The target is the TATA-box binding protein (TBP) of Halobacteria.

Target sequence: MKIVSIMGSGSLGKEVDLETLVEELRDEVGESLEANFQSPGIVTVKFGDNSPAFSIYRTGSFQIRGALGHDGLNDAVDQLLEILSNIDFETGEVEFEEKTAVFMHDVHQGLELEILAVHLGLEYTEYEPEQFPGLVYRPPKHEATLLIFSSGKVLVVGTAKQEVARSVLKSLLDALEDSF

Starting minibinder: DEEQKMANLLSGVMFAMIQYAKHKSAKLRKPWKRLLRALAKFMDSDLDEDAMEDLQDALKKFMKAFKKQQ

Predicted structure:
Amino acid sequence: MKIVSIMGSGSLGKEVDLETLVEELRDEVGESLEANFQSPGIVTVKFGDNSPAFSIYRTGSFQIRGALGHDGLNDAVDQLLEILSNIDFETGEVEFEEKTAVFMHDVHQGLELEILAVHLGLEYTEYEPEQFPGLVYRPPKHEATLLIFSSGKVLVVGTAKQEVARSVLKSLLDALEDSF
Amino acid sequence: DEEQKMANLLSGVMFAMIQYAKHKSAKLRKPWKRLLRALAKFMDSDLDEDAMEDLQDALKKFMKAFKKQQ
């Protein structure tokens, strides 16, 4: 099981004029800056082709997604704050925390998803291949979700905690051993 | 790099899932279904580069449709 992406959110501690911010970021970063307004109150930026995505809100809230592990997320926060300092953007009290992640695993075997859904429990699974060819599994007692594919690829979503993701994945692996 | 492309892509798909759950709209159903099928094709193709590009396009189209709803 490998972490693919980790996401976090925080606050810059003050309200932000997003149009002014983007102009200043473009002057500092140049053509590498990708900026896209989701609405007048939300802009998403990347600082290059190999950048995680930074969503910044007019309220000063922000999100980082697409970071490579916990260290990568910390590096992304540091990068954002450094760039803001370089354009003389004064922050208030900055807060940040990890929120969720995407983990990937491969069981290295093809899976019969309809049969697997029955074994995992129909009350915990959704399998509607006309809508989504994967199996959605929400095991009891855990806050994470598995997306299970017929190739044997598995995504674990809804937690940033590796121990939770391992526990949720184990529930799948145990079901595969008992039934197949 | 490929690792960063994967991170951005899958985090983007998860972001789209959250937004669709919060802001369900008839105008989003078709882009949503295409996104989910592209994800499954990518995961079933052993992460093939052509399927990755298709998933990126489906995500882009979903986000464009989502933006029009805002």

Every structure and outcome here is a computed prediction, and none is a laboratory measurement.

If we introduce p.Gln4Met + p.Ser11Arg + p.Lys67Arg into the binder, does predicted binding go down? Yes, it drops sharply. In the binder's first helix, Gln4 hydrogen-bonds to the backbone of target Gly66, which methionine's side chain cannot do. Arg11 puts a positive charge beside the target's Arg65, a likely source of repulsion, and Arg67 in the third helix loses lysine's bond to the target backbone. The starting sequence remains the working design.

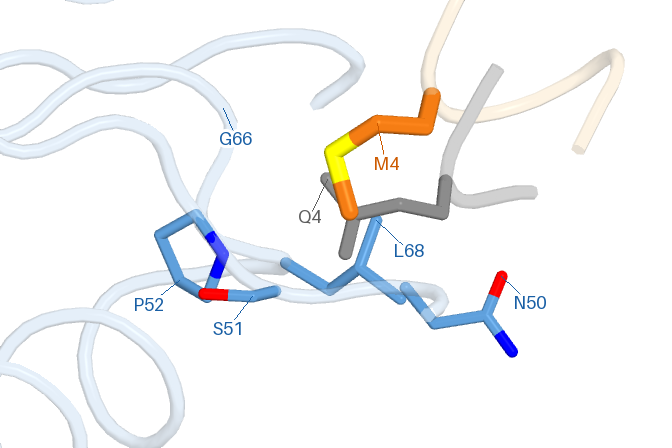
Close-up of p.Gln4Met near target Asn50, Ser51 and Gly66, with the old side chain gray, the new one orange and target residues blue. The close-ups each come from a single predicted structure, whose polar contacts are dashed; the text goes by what most predictions agree on, which may be fewer bonds.

Imagine a binder differing only by p.Lys33Asn + p.Leu36Tyr + p.Leu39Met in the second helix: how would its affinity compare? It is predicted to be much lower. Tyr36 reaches more of the target's Pro129–Pro133 loop than leucine does, but Met39 loses target Phe132, and Asn33 finds no steady partner. The first helix also slips off target Val157 and Arg65, so the tyrosine's gains may come at a cost elsewhere.

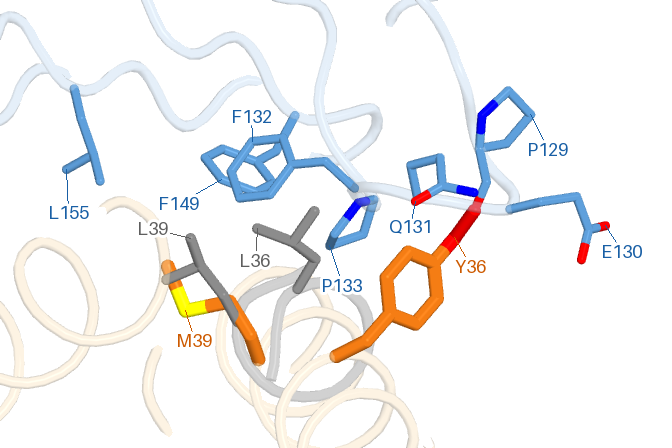
The changes p.Leu36Tyr + p.Leu39Met beside target Pro129, Phe132 and Phe149.

Is the p.Asp1Lys + p.Ala40Leu + p.Met43Ala variant a weaker or stronger partner? Far weaker, by prediction, with no reliable bound arrangement. In the working design, Met43 lies against target Met104, Phe149, Lys153 and Leu155. Alanine would leave that largely hydrophobic patch uncovered, while Leu40 may crowd target Pro133 and Phe149. The charge reversal at the binder's tip could also contribute.

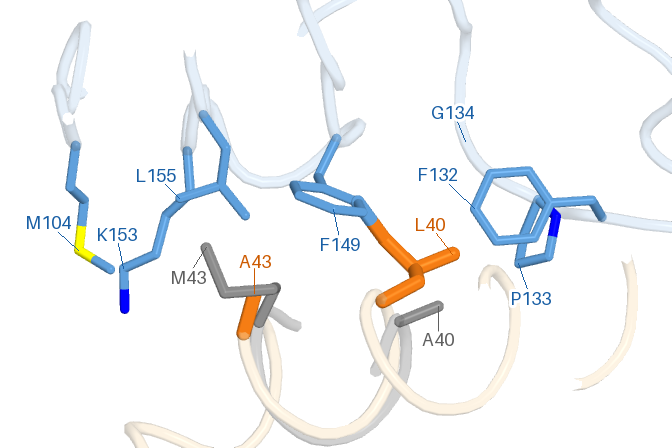
The changes p.Ala40Leu + p.Met43Ala among target Met104, Pro133, Phe149 and Leu155.

How does p.Ala7Met + p.Phe15Trp + p.Leu36Lys affect binding? It severely erodes predicted binding, and the complex cannot be modelled with confidence. Binder Ala7 normally sits against target Ser5 and Gly66, where methionine may not fit. Lys36 brings charge to a hydrophobic contact with target Phe132, and Trp15 enlarges a ring that only grazes the target.

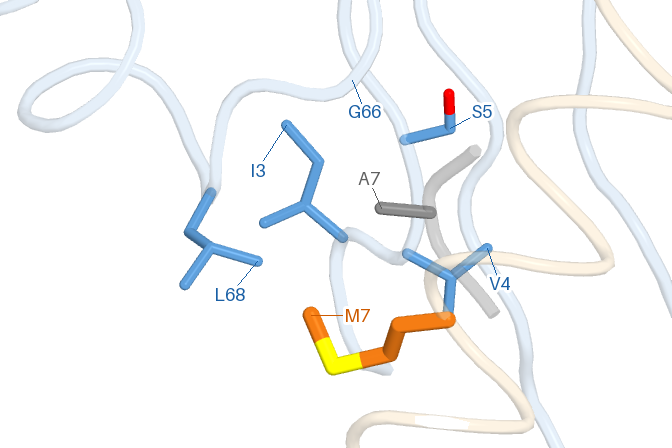
The change p.Ala7Met near target Val4, Ser5 and Gly66.

With p.Gln4Ser + p.Asn8Val + p.Leu39Trp + p.Met43Ser, does predicted binding fall? Yes, steeply, and no dependable placement emerges. The original Gln4 and Asn8 bond to the target backbone at Gly66 and Ser51; serine may be too short to stand in, and valine has no polar group. The second helix trades two well-seated hydrophobic residues for a bulky ring and a small polar side chain.

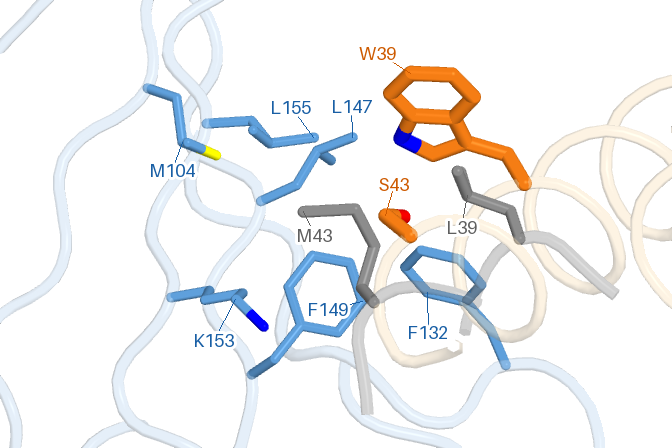
The changes p.Leu39Trp + p.Met43Ser facing target Met104, Phe132 and Phe149.

Suppose the binder carries p.Gln4Trp + p.Ser11Phe + p.Asp44Ala + p.Lys67Tyr: where would its affinity stand? Far below the working design's, the prediction says, with its position on the target unresolved. Three polar residues become large aromatics, and Ala44 cannot make aspartate's hydrogen bonds to the target's Ser150–Ser151 loop. Either crowding or lost bonds could be responsible.

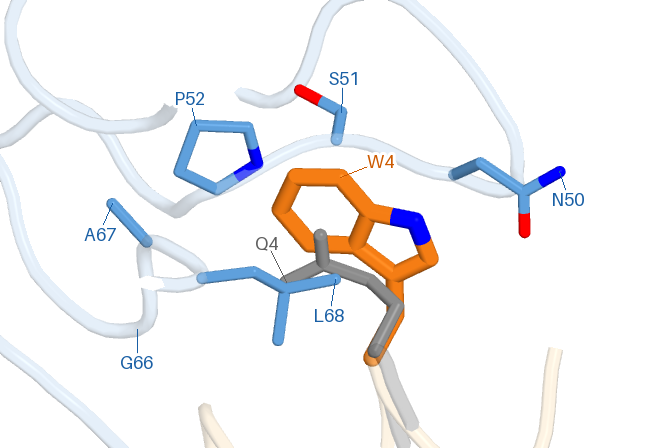
The change p.Gln4Trp beside target Asn50, Ser51 and Gly66.

Does p.Leu36Met + p.Arg37His + p.Asp44Asn make a weaker or stronger partner? A stronger one, as modelled. Asn44 keeps aspartate's bonds to the target's Ser150–Ser151 loop and adds one to the Ser151 side chain, plausibly because an amide both donates and accepts hydrogen bonds. His37 gives up arginine's bond to the backbone of target Pro129, keeps that to Glu130 and rests against Pro133. Met36 retains target Phe132. The credit cannot be divided, and all three changes enter the working design.

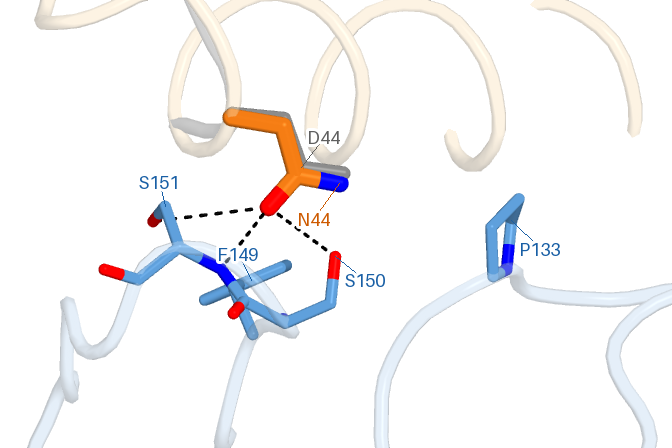
The change p.Asp44Asn beside target Ser150 and Ser151.

What does p.Asn8Leu + p.Ser11Asp + p.Met14Tyr + p.Phe15His do to binding? It boosts predicted binding. Asp11 forms a salt bridge with target Arg65, and His15 adds a hydrogen bond to that arginine where phenylalanine merely leans on it. Leu8 exchanges a bond to target Ser51 for packing against Pro52 and Gly66. Tyr14 leaves target Val102, keeps Val157 and reaches Thr100 and Gly158. Pairing the arginine's charge is an attractive explanation, though it is not tested alone. All four changes are carried forward.

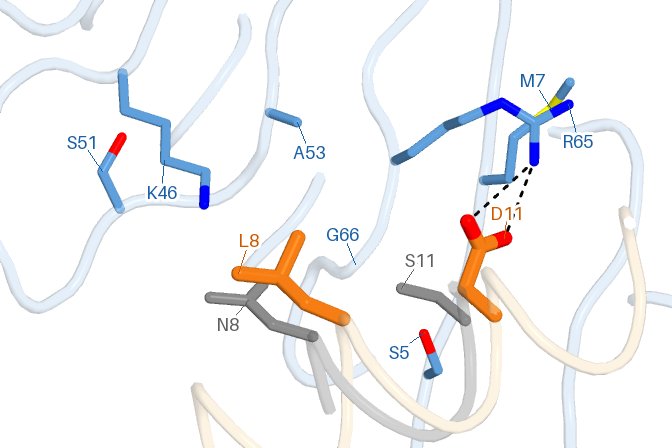
The changes p.Asn8Leu + p.Ser11Asp near target Ser51, Arg65 and Gly66.

If we now apply p.Glu3Asp + p.Gln4Glu + p.Met36Leu, does computed binding decline? Yes, by a wide margin. The shorter Asp3 loses the salt bridge to target Lys2. Glu4, lacking an amide donor, loses the bond to target Gly66, and binder Ala7 shifts off Ser5 and Gly66. Leu36 still meets target Phe132, so the contacts point toward the first helix.

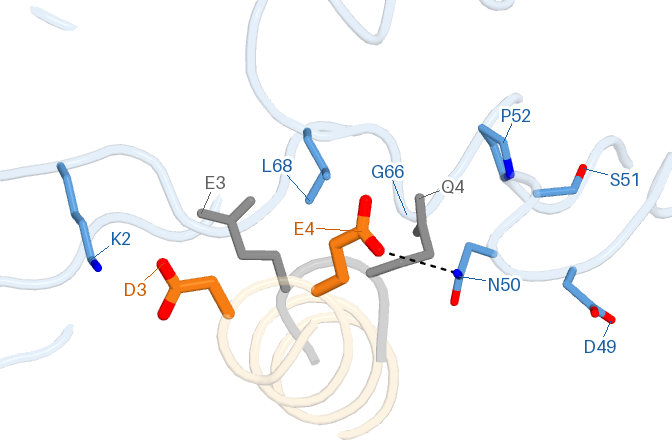
The changes p.Glu3Asp + p.Gln4Glu near target Lys2, Asn50 and Gly66.

Picture the working design with p.Asp1Asn + p.Met36Ile + p.Met43Leu: how would its affinity compare? It is expected to be lower. Leu43 holds target Phe149 and Leu155 but misses Met104 and Lys153, suggesting that methionine's reach matters. Ile36 picks up target Pro133, while binder His37 loses both Pro133 and Glu130. Asn1 preserves the backbone bond to target Asn50.

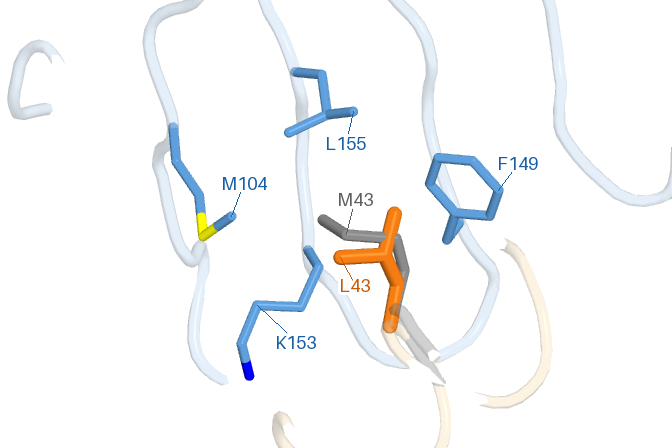
The change p.Met43Leu among target Met104, Phe149, Lys153 and Leu155.

Is the p.Asp1Phe + p.Ala7Gly + p.Leu47Ile variant weaker or stronger? Weaker, according to the prediction. Without alanine's methyl group, Gly7 only skims target Val4 and Ser5, and glycine tends to loosen helices. Phe1 loses the hold on target Asn50, and binder Gln4 its bond to Gly66. In the loop after the second helix, Ile47 retains little of leucine's contact with target Met104 and Lys153.

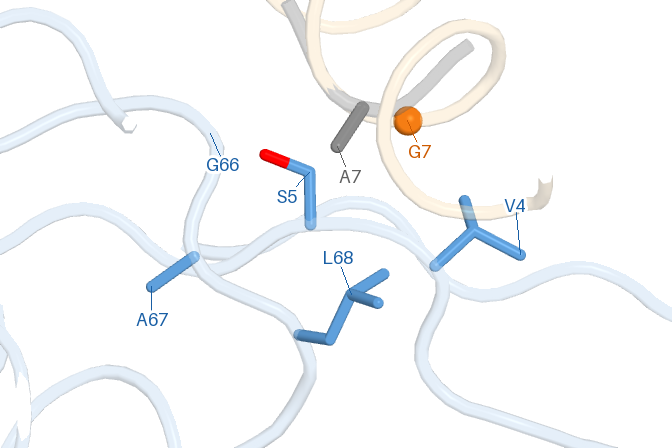
The change p.Ala7Gly opposite target Val4, Ser5 and Gly66.

How does binding respond to p.Tyr14His + p.Ala40Val + p.Met43Arg? Predicted binding deteriorates greatly, leaving no trustworthy model of the complex. Arg43 would push a positive charge into a hydrophobic patch bordered by target Lys153. Branched Val40 may be too wide for alanine's place against target Pro133 and Phe149, and His14 offers less surface than tyrosine.

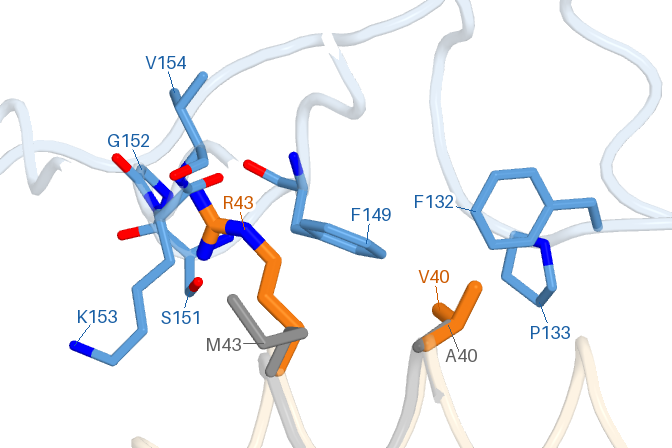
The changes p.Ala40Val + p.Met43Arg, laid onto the earlier design's pose, near target Pro133, Phe149 and Lys153.

If we make p.Glu3Asp + p.Ala7Gly + p.Tyr14Phe, does predicted binding go down? Yes, it drops. Phe14 stays on target Val157 and Gly158 but, lacking the hydroxyl, no longer reaches Thr100. Gly7 again makes only glancing contact. Asp3 keeps the salt bridge to target Lys2 this time, although it loses Leu68.

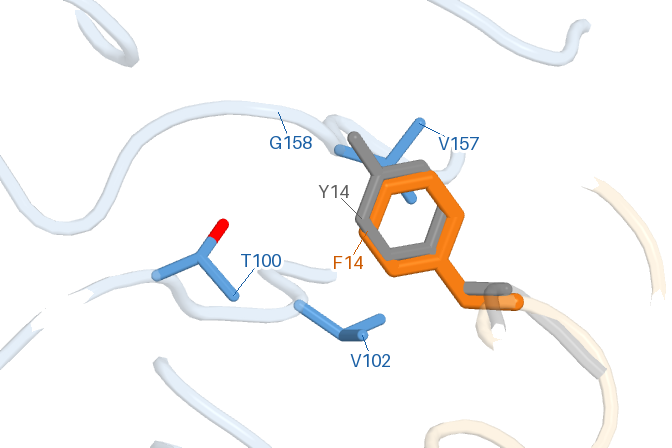
The change p.Tyr14Phe beside target Thr100, Val157 and Gly158.

Consider a version with p.Met17Pro + p.Asn44Gln + p.Asp46Glu: how would its affinity compare? It is predicted to be far lower. Pro17 abandons methionine's contact with target Leu147 and probably distorts the first helix, since proline cannot donate a backbone hydrogen bond. The longer Gln44 bonds only to the side chain of target Ser150. Glu46 maintains the salt bridge with target Lys153.

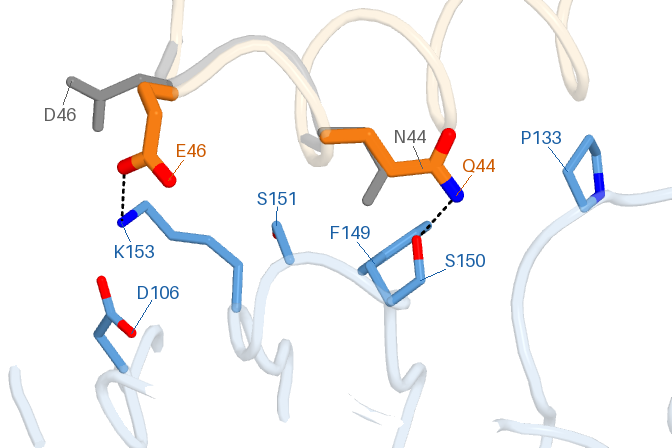
The changes p.Asn44Gln + p.Asp46Glu near target Ser150, Ser151 and Lys153.

Would p.Ala7Glu + p.Tyr14His + p.Leu39Ile give a weaker or stronger partner? Weaker, the modelling suggests, despite new polar contacts. Glu7 pairs with target Lys2, and His14 bonds to Ser5, but His14 leaves Val157 and Gly158, while binder Gln4 loses its packing on Asn50 and Ser51. Ile39 gives up target Phe132 and only brushes Phe149. The new bonds apparently do not repay the lost fit.

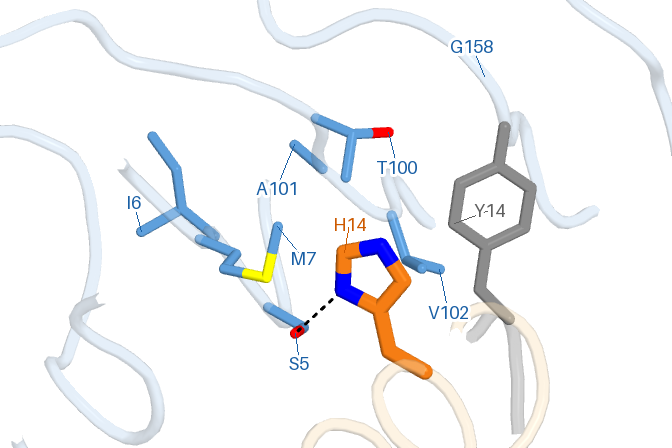
The change p.Tyr14His among target Ser5, Met7, Thr100 and Val102.

What is the effect of p.Glu3Asp + p.Gln4Glu + p.Tyr14Met + p.Met36Leu? It heavily erodes predicted binding. As in the earlier step with three of these changes, the binder loses its salt bridge to target Lys2 and its bond to Gly66, though Glu4 now bonds to Asn50. Met14 returns to target Val102 and Val157, leaving Thr100 and Gly158. Leu36 again keeps target Phe132.

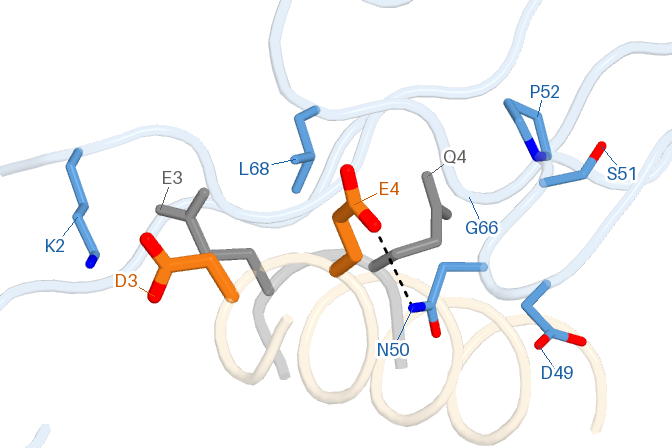
The changes p.Glu3Asp + p.Gln4Glu beside target Lys2, Asn50 and Leu68.

If we introduce p.Met6Glu + p.Ala7Leu + p.Leu8Phe, does computed binding weaken? Yes, greatly. Leu7 meets target Val4 in place of Ser5 and Gly66, Phe8 loses Pro52, and binder Gln4 loses its bond to Gly66. The added bulk may displace this end of the helix. Glu6 has no stable partner, but the methionine it replaces contributes little contact either.

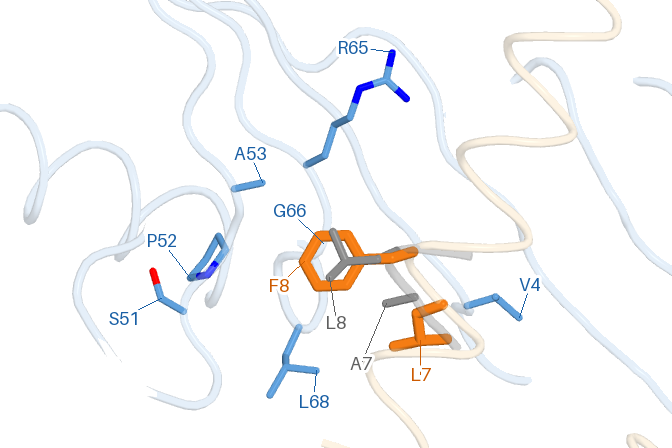
The changes p.Ala7Leu + p.Leu8Phe near target Val4, Pro52 and Gly66.

Imagine the binder with p.Gln4Asn + p.Ala7Val + p.Tyr14Leu + p.Asn44Gln: how would its affinity compare? It is expected to be much lower. The shorter Asn4 loses the bond to target Gly66, while the longer Gln44 loses those to the Ser150–Ser151 backbone, so amide length seems to matter at both sites. Val7 moves toward target Val4 and Leu68, and Leu14 touches only Val102.

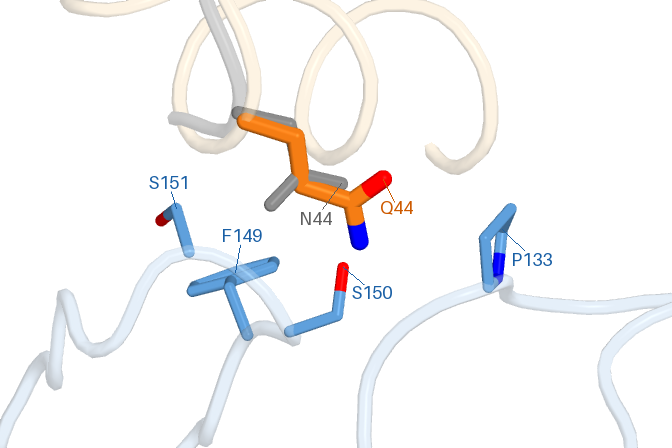
The change p.Asn44Gln beside target Ser150 and Ser151.

The best design overall combines p.Leu36Met + p.Arg37His + p.Asp44Asn with p.Asn8Leu + p.Ser11Asp + p.Met14Tyr + p.Phe15His. It is predicted to bind far better than the starting design, with a confidently modelled interface.

Final sequence: DEEQKMALLLDGVYHAMIQYAKHKSAKLRKPWKRLMHALAKFMNSDLDEDAMEDLQDALKKFMKAFKKQQ

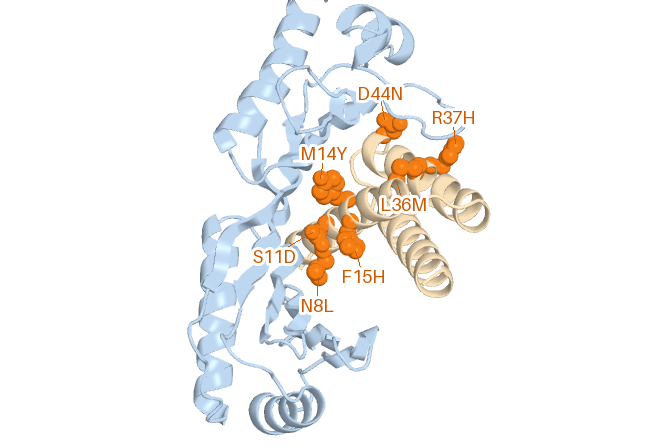
The whole final complex, with the target pale blue, the binder pale orange and side chains that differ from the start as orange spheres.

Because every step combines changes, preferences at single positions are inferences. On the binder's first helix, the predictions favor Glu3 reaching target Lys2, Gln4 bonding to the Gly66 backbone, a small Ala7 against Ser5, and Leu8 against Pro52. Target Arg65 appears best served by an acid at binder position 11 and a hydrogen-bonding histidine at 15. Tyr14 spans target Thr100, Val157 and Gly158, and Met17 covers Leu147.

On the second helix, they favor hydrophobic Met36 and Leu39 against target Phe132, His37 and a small Ala40 against Pro133, and a long, flexible Met43 across Met104, Phe149 and Leu155. Asn44 suits the target's Ser150–Ser151 loop, followed by an acid at binder position 46 for target Lys153 and leucine at 47 for Met104.

The predictions disfavor glycine or anything larger than alanine at binder position 7, extra bulk at 40, replacements for Gln4, Leu39, Tyr14 or Met43, a longer amide at 44, proline within the first helix, and positive charge facing the target's Arg65 or Lys153.